Q: The target is a type II toxin-antitoxin system HicA family toxin from Pseudomonadota, possibly a single domain of it: MATYEREVKRLLVEAGWGRVRQSAGSHEQWQHPGDRSPKTITVPSKIKSRHTANNILKSAGLQKAF

The starting binder is a nanobody: QVQLQESGGGLVQAGGSLRLSCAASGTNFRRSTLGWYRQAPGKEREFVAAIIGLGLLDYADSVKGRFTISRDNAKNTVYLQMNSLKPEDTAVYYCAVWEVNRETGEAEWYWGQGTQVTVSS

Predicted complex (target, then binder):
Amino acid sequence: MATYEREVKRLLVEAGWGRVRQSAGSHEQWQHPGDRSPKTITVPSKIKSRHTANNILKSAGLQKAF
Amino acid sequence: QVQLQESGGGLVQAGGSLRLSCAASGTNFRRSTLGWYRQAPGKEREFVAAIIGLGLLDYADSVKGRFTISRDNAKNTVYLQMNSLKPEDTAVYYCAVWEVNRETGEAEWYWGQGTQVTVSS
Repeated sequence: MATYEREVKRLLVEAGWGRVRQSAGSHEQWQHPGDRSPKTITVPSKIKSRHTANNILKSAGLQKAF
Repeated sequence: QVQLQESGGGLVQAGGSLRLSCAASGTNFRRSTLGWYRQAPGKEREFVAAIIGLGLLDYADSVKGRFTISRDNAKNTVYLQMNSLKPEDTAVYYCAVWEVNRETGEAEWYWGQGTQVTVSS
């Protein structure tokens, strides 16, 4: 029942990441402009595992939060 | 609607300088992340420099110490001062604006049409 996607997205937005438009699917593309190479990470629309949530944050260069 | 217009490109000899300008309209300029990217023929677009949020500056290693990004909020204009130019800097330079909706997290890149910079040896 509890899911992590809202808090993960809040943390990403605080760090300057944003969700770009996507053509389809259950996954979202998030980008950050200020890295030395612009990077895209893939974020599931639902995040049911704290492990998945922390891995997404790690991919974004952020500390674990869950 | 967001519109971006680059200017200031041209042909310059190695060691020379150019200043690129990008005039922006239709965006919250003061809160947007503003950047410059470049693309040489046959290569992927690469990051050059950005002003992130309210003032954090970032530069690609290849231009650090030679290029300076700045903005003029009164003119809604972002600049790239390019000094000590090298032939490797030859590319089309694109102005970019990154806007994030803080409520939804949705973001969008807005790109200019590009201005050509050619550095001859």

Where do they meet?

A: At a patch of strand and loops beside a helix, mainly target Val13 to Arg21 and Trp30 to Arg36. The binder's CDR3 pairs with the backbone of target Arg19 and lays Trp98 and Trp109 against target Pro33. Its CDR1, CDR2 and framework meet the target loop from Pro33 to Arg36. Numbering is sequential along each chain, not by an antibody scheme. All structures and outcomes here are computer predictions, not measurements.

Q: The starting design is our template. Binder Asp58 grazes target Gly34 to Arg36, Ala107 rests on target Gly18 and pairs backbones with Arg19, and Trp109 hydrogen-bonds to target Gln31 while covering Pro33. Is D58Q/A107F/W109H at least as good?

A: No, it is predicted to fall short. No reliable bound arrangement emerges. Phenylalanine may crowd the backbone pairing, but any of the three substitutions could be responsible.

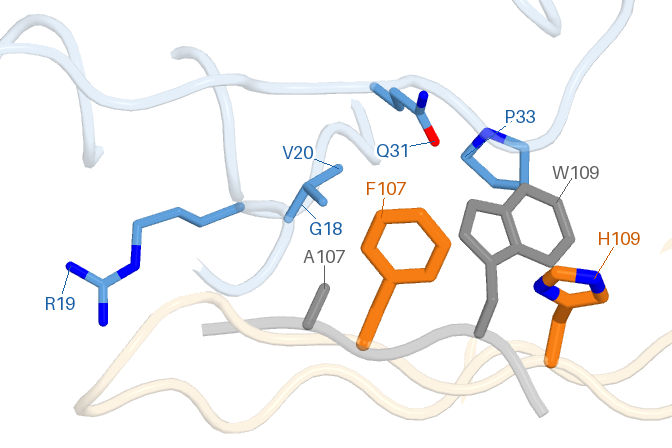
A107F and W109H near target Gly18, Arg19, Gln31 and Pro33, with old side chains gray, new ones orange and target residues blue. These views use one predicted model apiece and draw its polar contacts as dashes; only those that persist from model to model count as bonds in the text.

Q: Binder Gly105 makes a backbone hydrogen bond with target Arg19. Does G105R weaken or strengthen the grip?

A: It weakens the predicted grip, and the binder's placement becomes uncertain. Glycine allows backbone angles that other residues resist, so arginine may distort the loop or simply be too bulky here.

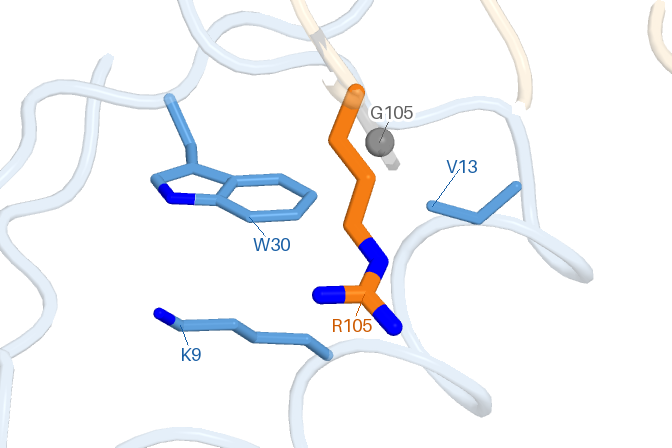
G105R beside target Lys9, Val13 and Trp30.

Q: Binder Glu106 forms a salt bridge with target Arg19, while Ala107 touches target Gly18 and Arg19, and Trp109 target Gln31 and Pro33. Rate E106Q/A107D/W109Y: helps, hurts or neutral?

A: It hurts badly in the prediction, leaving no trustworthy contacts to inspect. Disturbing several CDR3 contacts together probably compounds the damage.

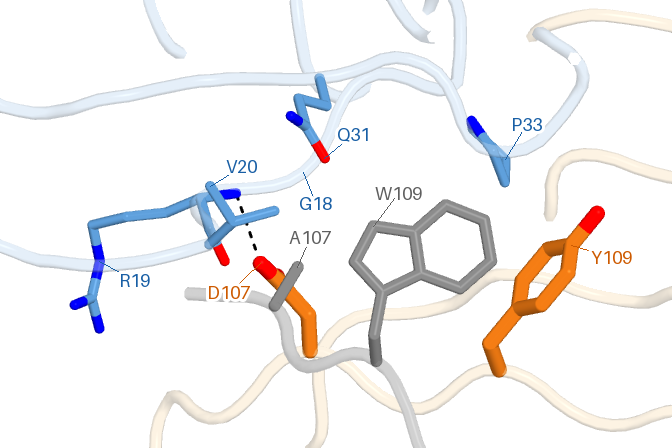
A107D and W109Y with target Gly18, Arg19, Val20, Gln31 and Pro33.

Q: Does A107D alone, replacing the methyl group against target Gly18, measure up to the template?

A: No, predicted binding is weaker, with no dependable docking. Although target Arg19 is nearby, a carboxylate pressed against the target backbone would probably shed water without finding a good partner.

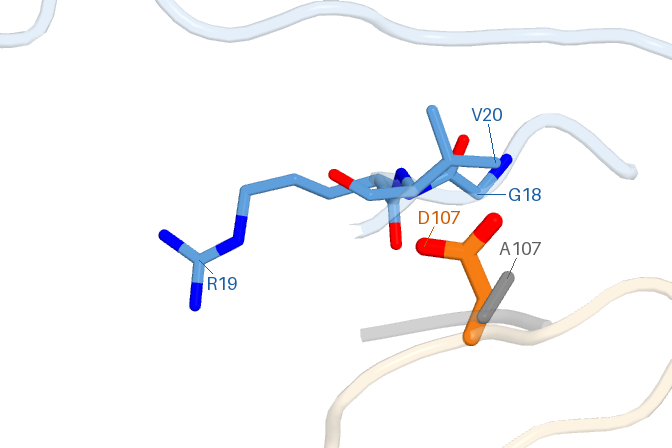
A107D laid onto the template's pose, beside target Gly18, Arg19 and Val20.

Q: W109N removes the binder ring that meets target Gln31 and Pro33. Is the grip tighter or looser?

A: Looser, by prediction, and the binding geometry is unresolved. Asparagine can form hydrogen bonds, but it lacks the broad aromatic face that likely suits the proline ring.

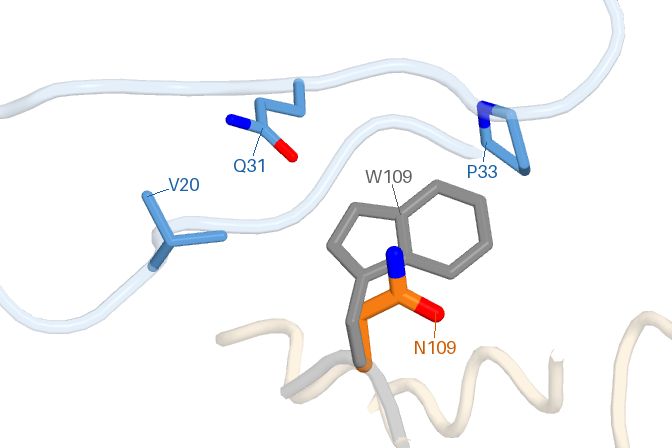
W109N superimposed on the template's pose, with target Val20, Gln31 and Pro33.

Q: Binder Ile52 has no stable contact, Tyr59 hydrogen-bonds through its backbone to target Arg36, and Ala107 lies against target Gly18. How does I52F/Y59S/A107V rate?

A: It hurts predicted binding, and no convincing complex forms. Branched valine may be too large at 107, in keeping with the other replacements there, though its effect cannot be separated from the CDR2 changes.

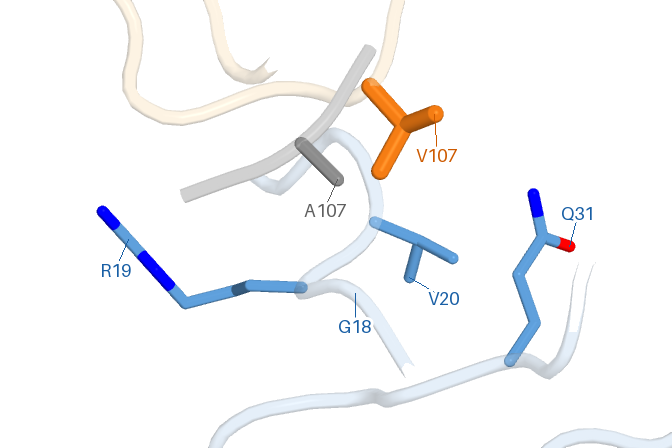
A107V near target Gly18, Arg19, Val20 and Gln31.

Q: Binder Asp58 only brushes target Gly34, Asp35 and Arg36. Does D58E clear the template's bar?

A: Yes, it is predicted to surpass it, and becomes the template. Glu58 forms a salt bridge with target Arg36 and a hydrogen bond to the backbone of Asp35, while binder Ile52 now leans on target His32. The extra methylene apparently brings the same charge within reach of its partners.

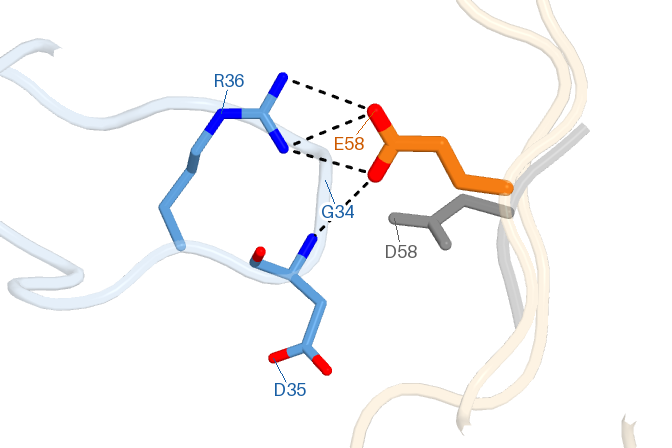
D58E beside target Gly34, Asp35 and Arg36.

Q: What does E106Q do to the grip, given that binder Glu106 is salt-bridged to target Arg19?

A: The predicted grip is essentially unchanged, and the template keeps Glu106. Glutamine makes only glancing contact with the arginine, suggesting that this salt bridge adds little, perhaps because water competes for both charges.

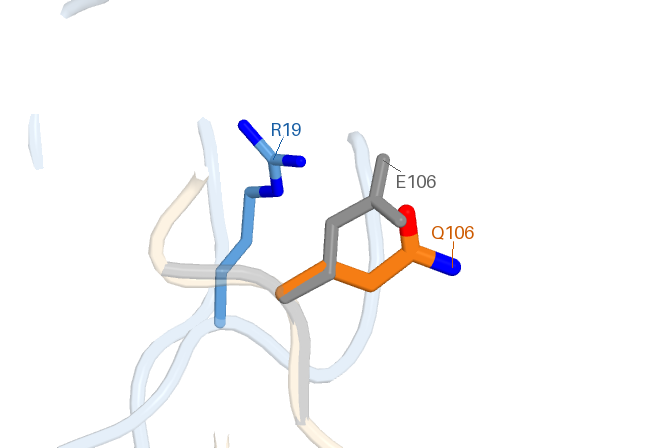
E106Q next to target Arg19.

Q: Binder Trp109 bonds to target Gln31 and covers Pro33. Is W109F helpful, harmful or neutral?

A: Neutral in the prediction, so Trp109 stays. Phenylalanine still covers the proline but loses the Gln31 bond, and binder Glu58 loses its bond to target Asp35. Aromatic packing seems to matter more here than tryptophan's hydrogen bond.

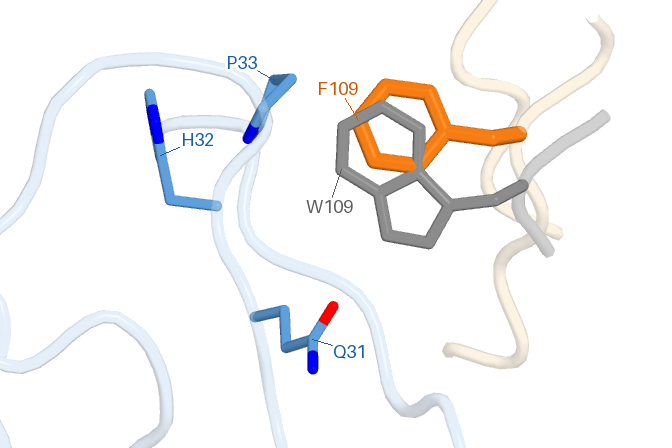
W109F with target Gln31, His32 and Pro33.

Q: W109Y puts another ring in place of that tryptophan at target Gln31 and Pro33. Does it at least match the template?

A: No, its computed binding falls short. Tyrosine lies against the proline as phenylalanine does, so the contacts do not explain the difference. Its hydroxyl may be poorly accommodated.

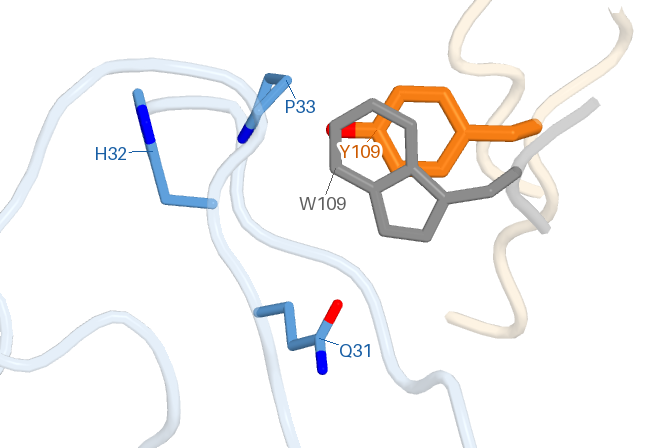
W109Y with target Gln31, His32 and Pro33.

Q: Binder Thr104 hardly reaches target Arg19. Does T104K strengthen or weaken the hold?

A: It greatly weakens the predicted hold, and the binder has no well-defined placement. So faint a contact cannot explain that. Lysine might repel the arginine, or losing threonine might unsettle the CDR3 turn.

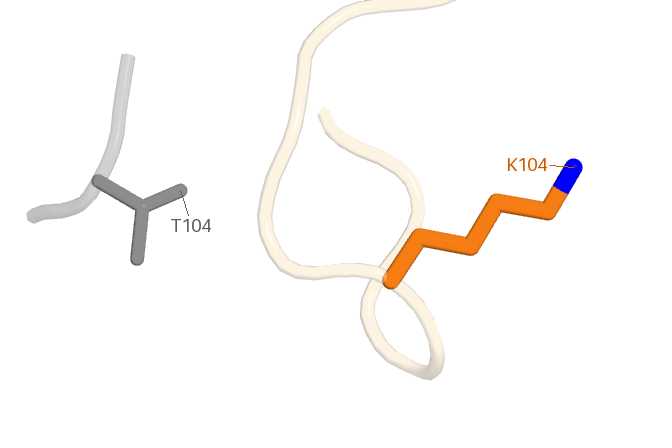
T104K laid onto the template's pose, with no target residue close enough to be drawn.

Q: Binder Arg31 and Leu56 make no lasting contact, whereas Glu58 holds target Asp35 and Arg36. What is the verdict on R31I/L56I/E58D?

A: It is predicted to hurt. Neither isoleucine engages the target. Asp58 touches target Asp35 and bonds to its backbone, but the Arg36 salt bridge is gone, as is binder Ile52's contact with target His32. The shorter acid is the likeliest cause, since it reverses the earlier gain.

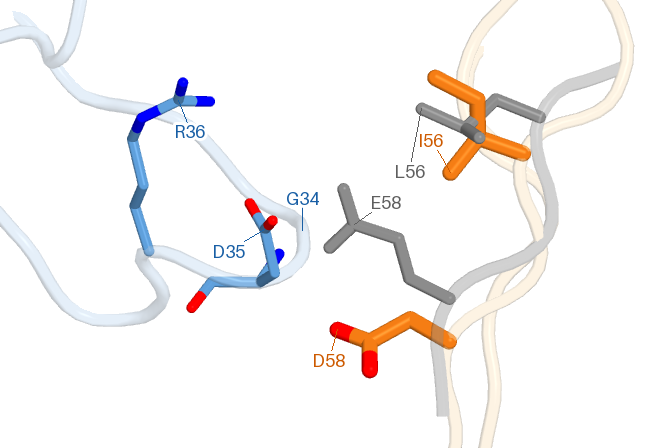
E58D and L56I near target Gly34, Asp35 and Arg36.

Q: Binder Thr33 sits against target Pro33. Is T33S as good as the template?

A: Yes, and better by prediction, so the template now carries Ser33 with Glu58. Serine still touches the proline, although binder Glu58 loses its hydrogen bond to target Asp35. The contacts do not account for the gain; dropping a methyl group may ease the fit.

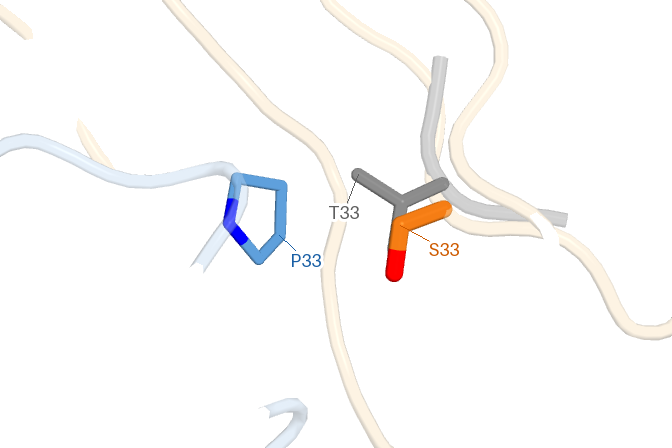
T33S against target Pro33.

Q: Binder Glu58 retains its salt bridge to target Arg36. Which way does E58H move the grip?

A: Toward a far weaker predicted grip, with no reliable bound structure. Histidine is mostly uncharged and cannot replace the carboxylate. Together with the aspartate variants, this suggests that the position needs both negative charge and reach.

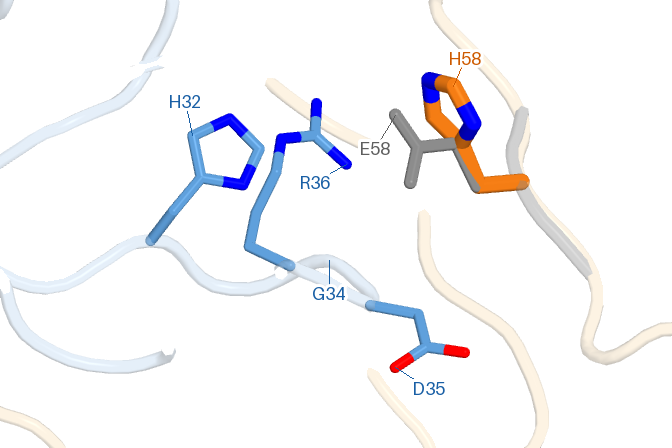
E58H overlaid on the template's pose, among target His32, Gly34, Asp35 and Arg36.

Q: Binder Ser32 has no persistent contact, Glu106 lies along target Arg19 in a salt bridge, and Ala107 meets target Gly18 and the Arg19 backbone. Does S32N/E106D/A107G help, hurt or do neither?

A: It helps predicted binding, and all three substitutions join the template. Asn32 makes no regular contact, Asp106 keeps the salt bridge, and Gly107 keeps the backbone bond, though the packing at 106 and 107 is lost. Smaller residues may let the backbones pair more comfortably, but no single substitution can take the credit.

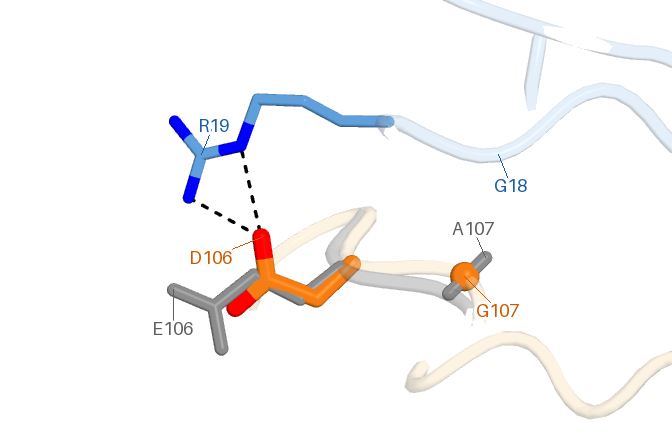
A107G and E106D beside target Gly18 and Arg19.

Q: Binder Leu34 does not consistently touch the target. Does L34N meet the template's standard?

A: Yes, it matches it in the prediction, but is not carried forward. Asparagine also stays out of the interface, which probably explains the tie. That does not show whether the nanobody's fold would remain as stable.

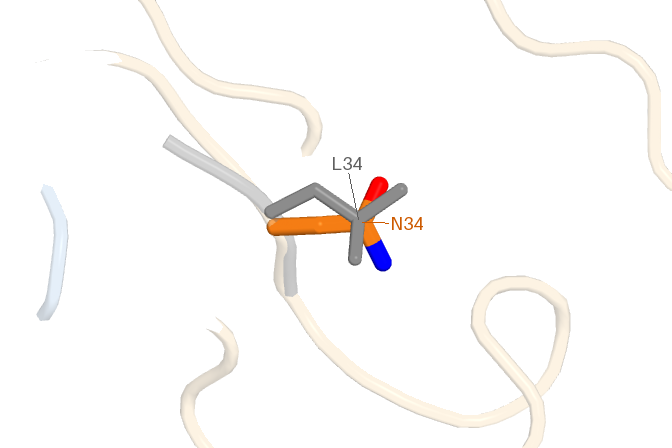
L34N, with no target residue near enough to be shown.

Q: Binder Ser33 touches target Pro33, while Gly105 and Asp106 hold target Arg19 by a backbone bond and a salt bridge. Does S33T/G105K/D106E tighten or loosen the grip?

A: It loosens the modelled grip sharply. Those contacts all survive, and Lys105 even reaches target Val13 and Trp30, but binder Ile52 loses its packing against target Pro33. The contacts hardly explain so large a drop. Undoing T33S may contribute, as may a long cation at 105, echoing G105R.

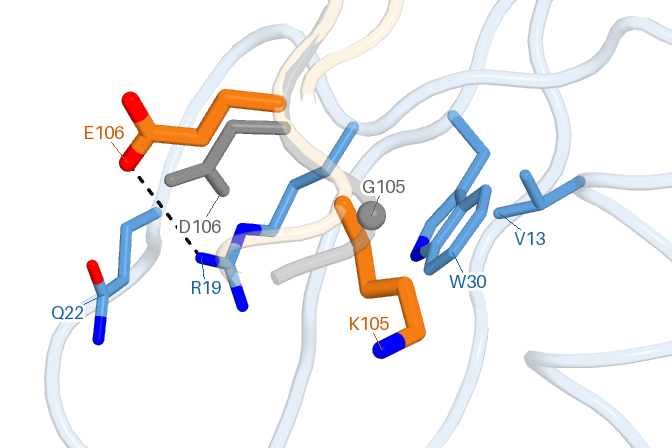
G105K and D106E with target Val13, Arg19, Gln22 and Trp30.

Q: Which design comes out best overall?

A: The one carrying S32N/T33S/D58E/E106D/A107G: QVQLQESGGGLVQAGGSLRLSCAASGTNFRRNSLGWYRQAPGKEREFVAAIIGLGLLEYADSVKGRFTISRDNAKNTVYLQMNSLKPEDTAVYYCAVWEVNRETGDGEWYWGQGTQVTVSS

It is predicted to bind far better than the starting nanobody, with moderate confidence in the modelled interface.

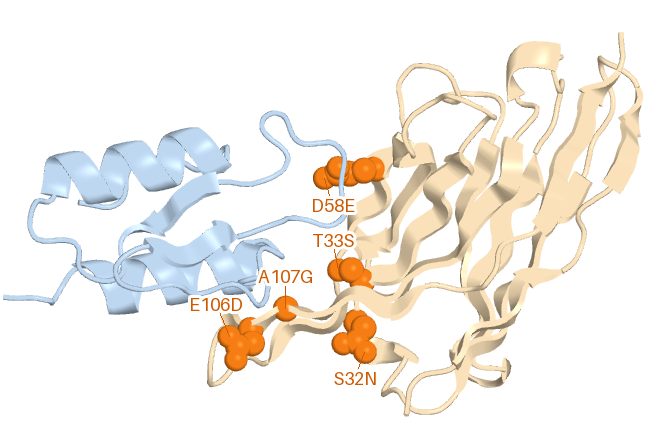
The whole final complex, with the target pale blue, the binder pale orange and side chains that differ from the start as orange spheres.

Q: What does this target want from a binder?

A: The predictions favor surrounding target Pro33 while holding the stretches on either side. Binder Ser33, Ile52, Trp98 and Trp109 gather around that proline, and Tyr37 bonds to its backbone. Serine is preferred to threonine at 33, and tryptophan or phenylalanine to tyrosine or asparagine at 109. Binder Trp98 and Val100 also cover target Gly18, though no variant tests them.

On one side, the predictions favor glutamate at binder 58, long enough to reach target Arg36, over aspartate or histidine. On the other, they favor a compact CDR3 paired with the backbone of target Arg19: glycine at 105 and glycine or alanine at 107, with the charge at 106 apparently optional. They argue against lysine at 104, long positive side chains at 105, and acidic or probably bulky ones at 107.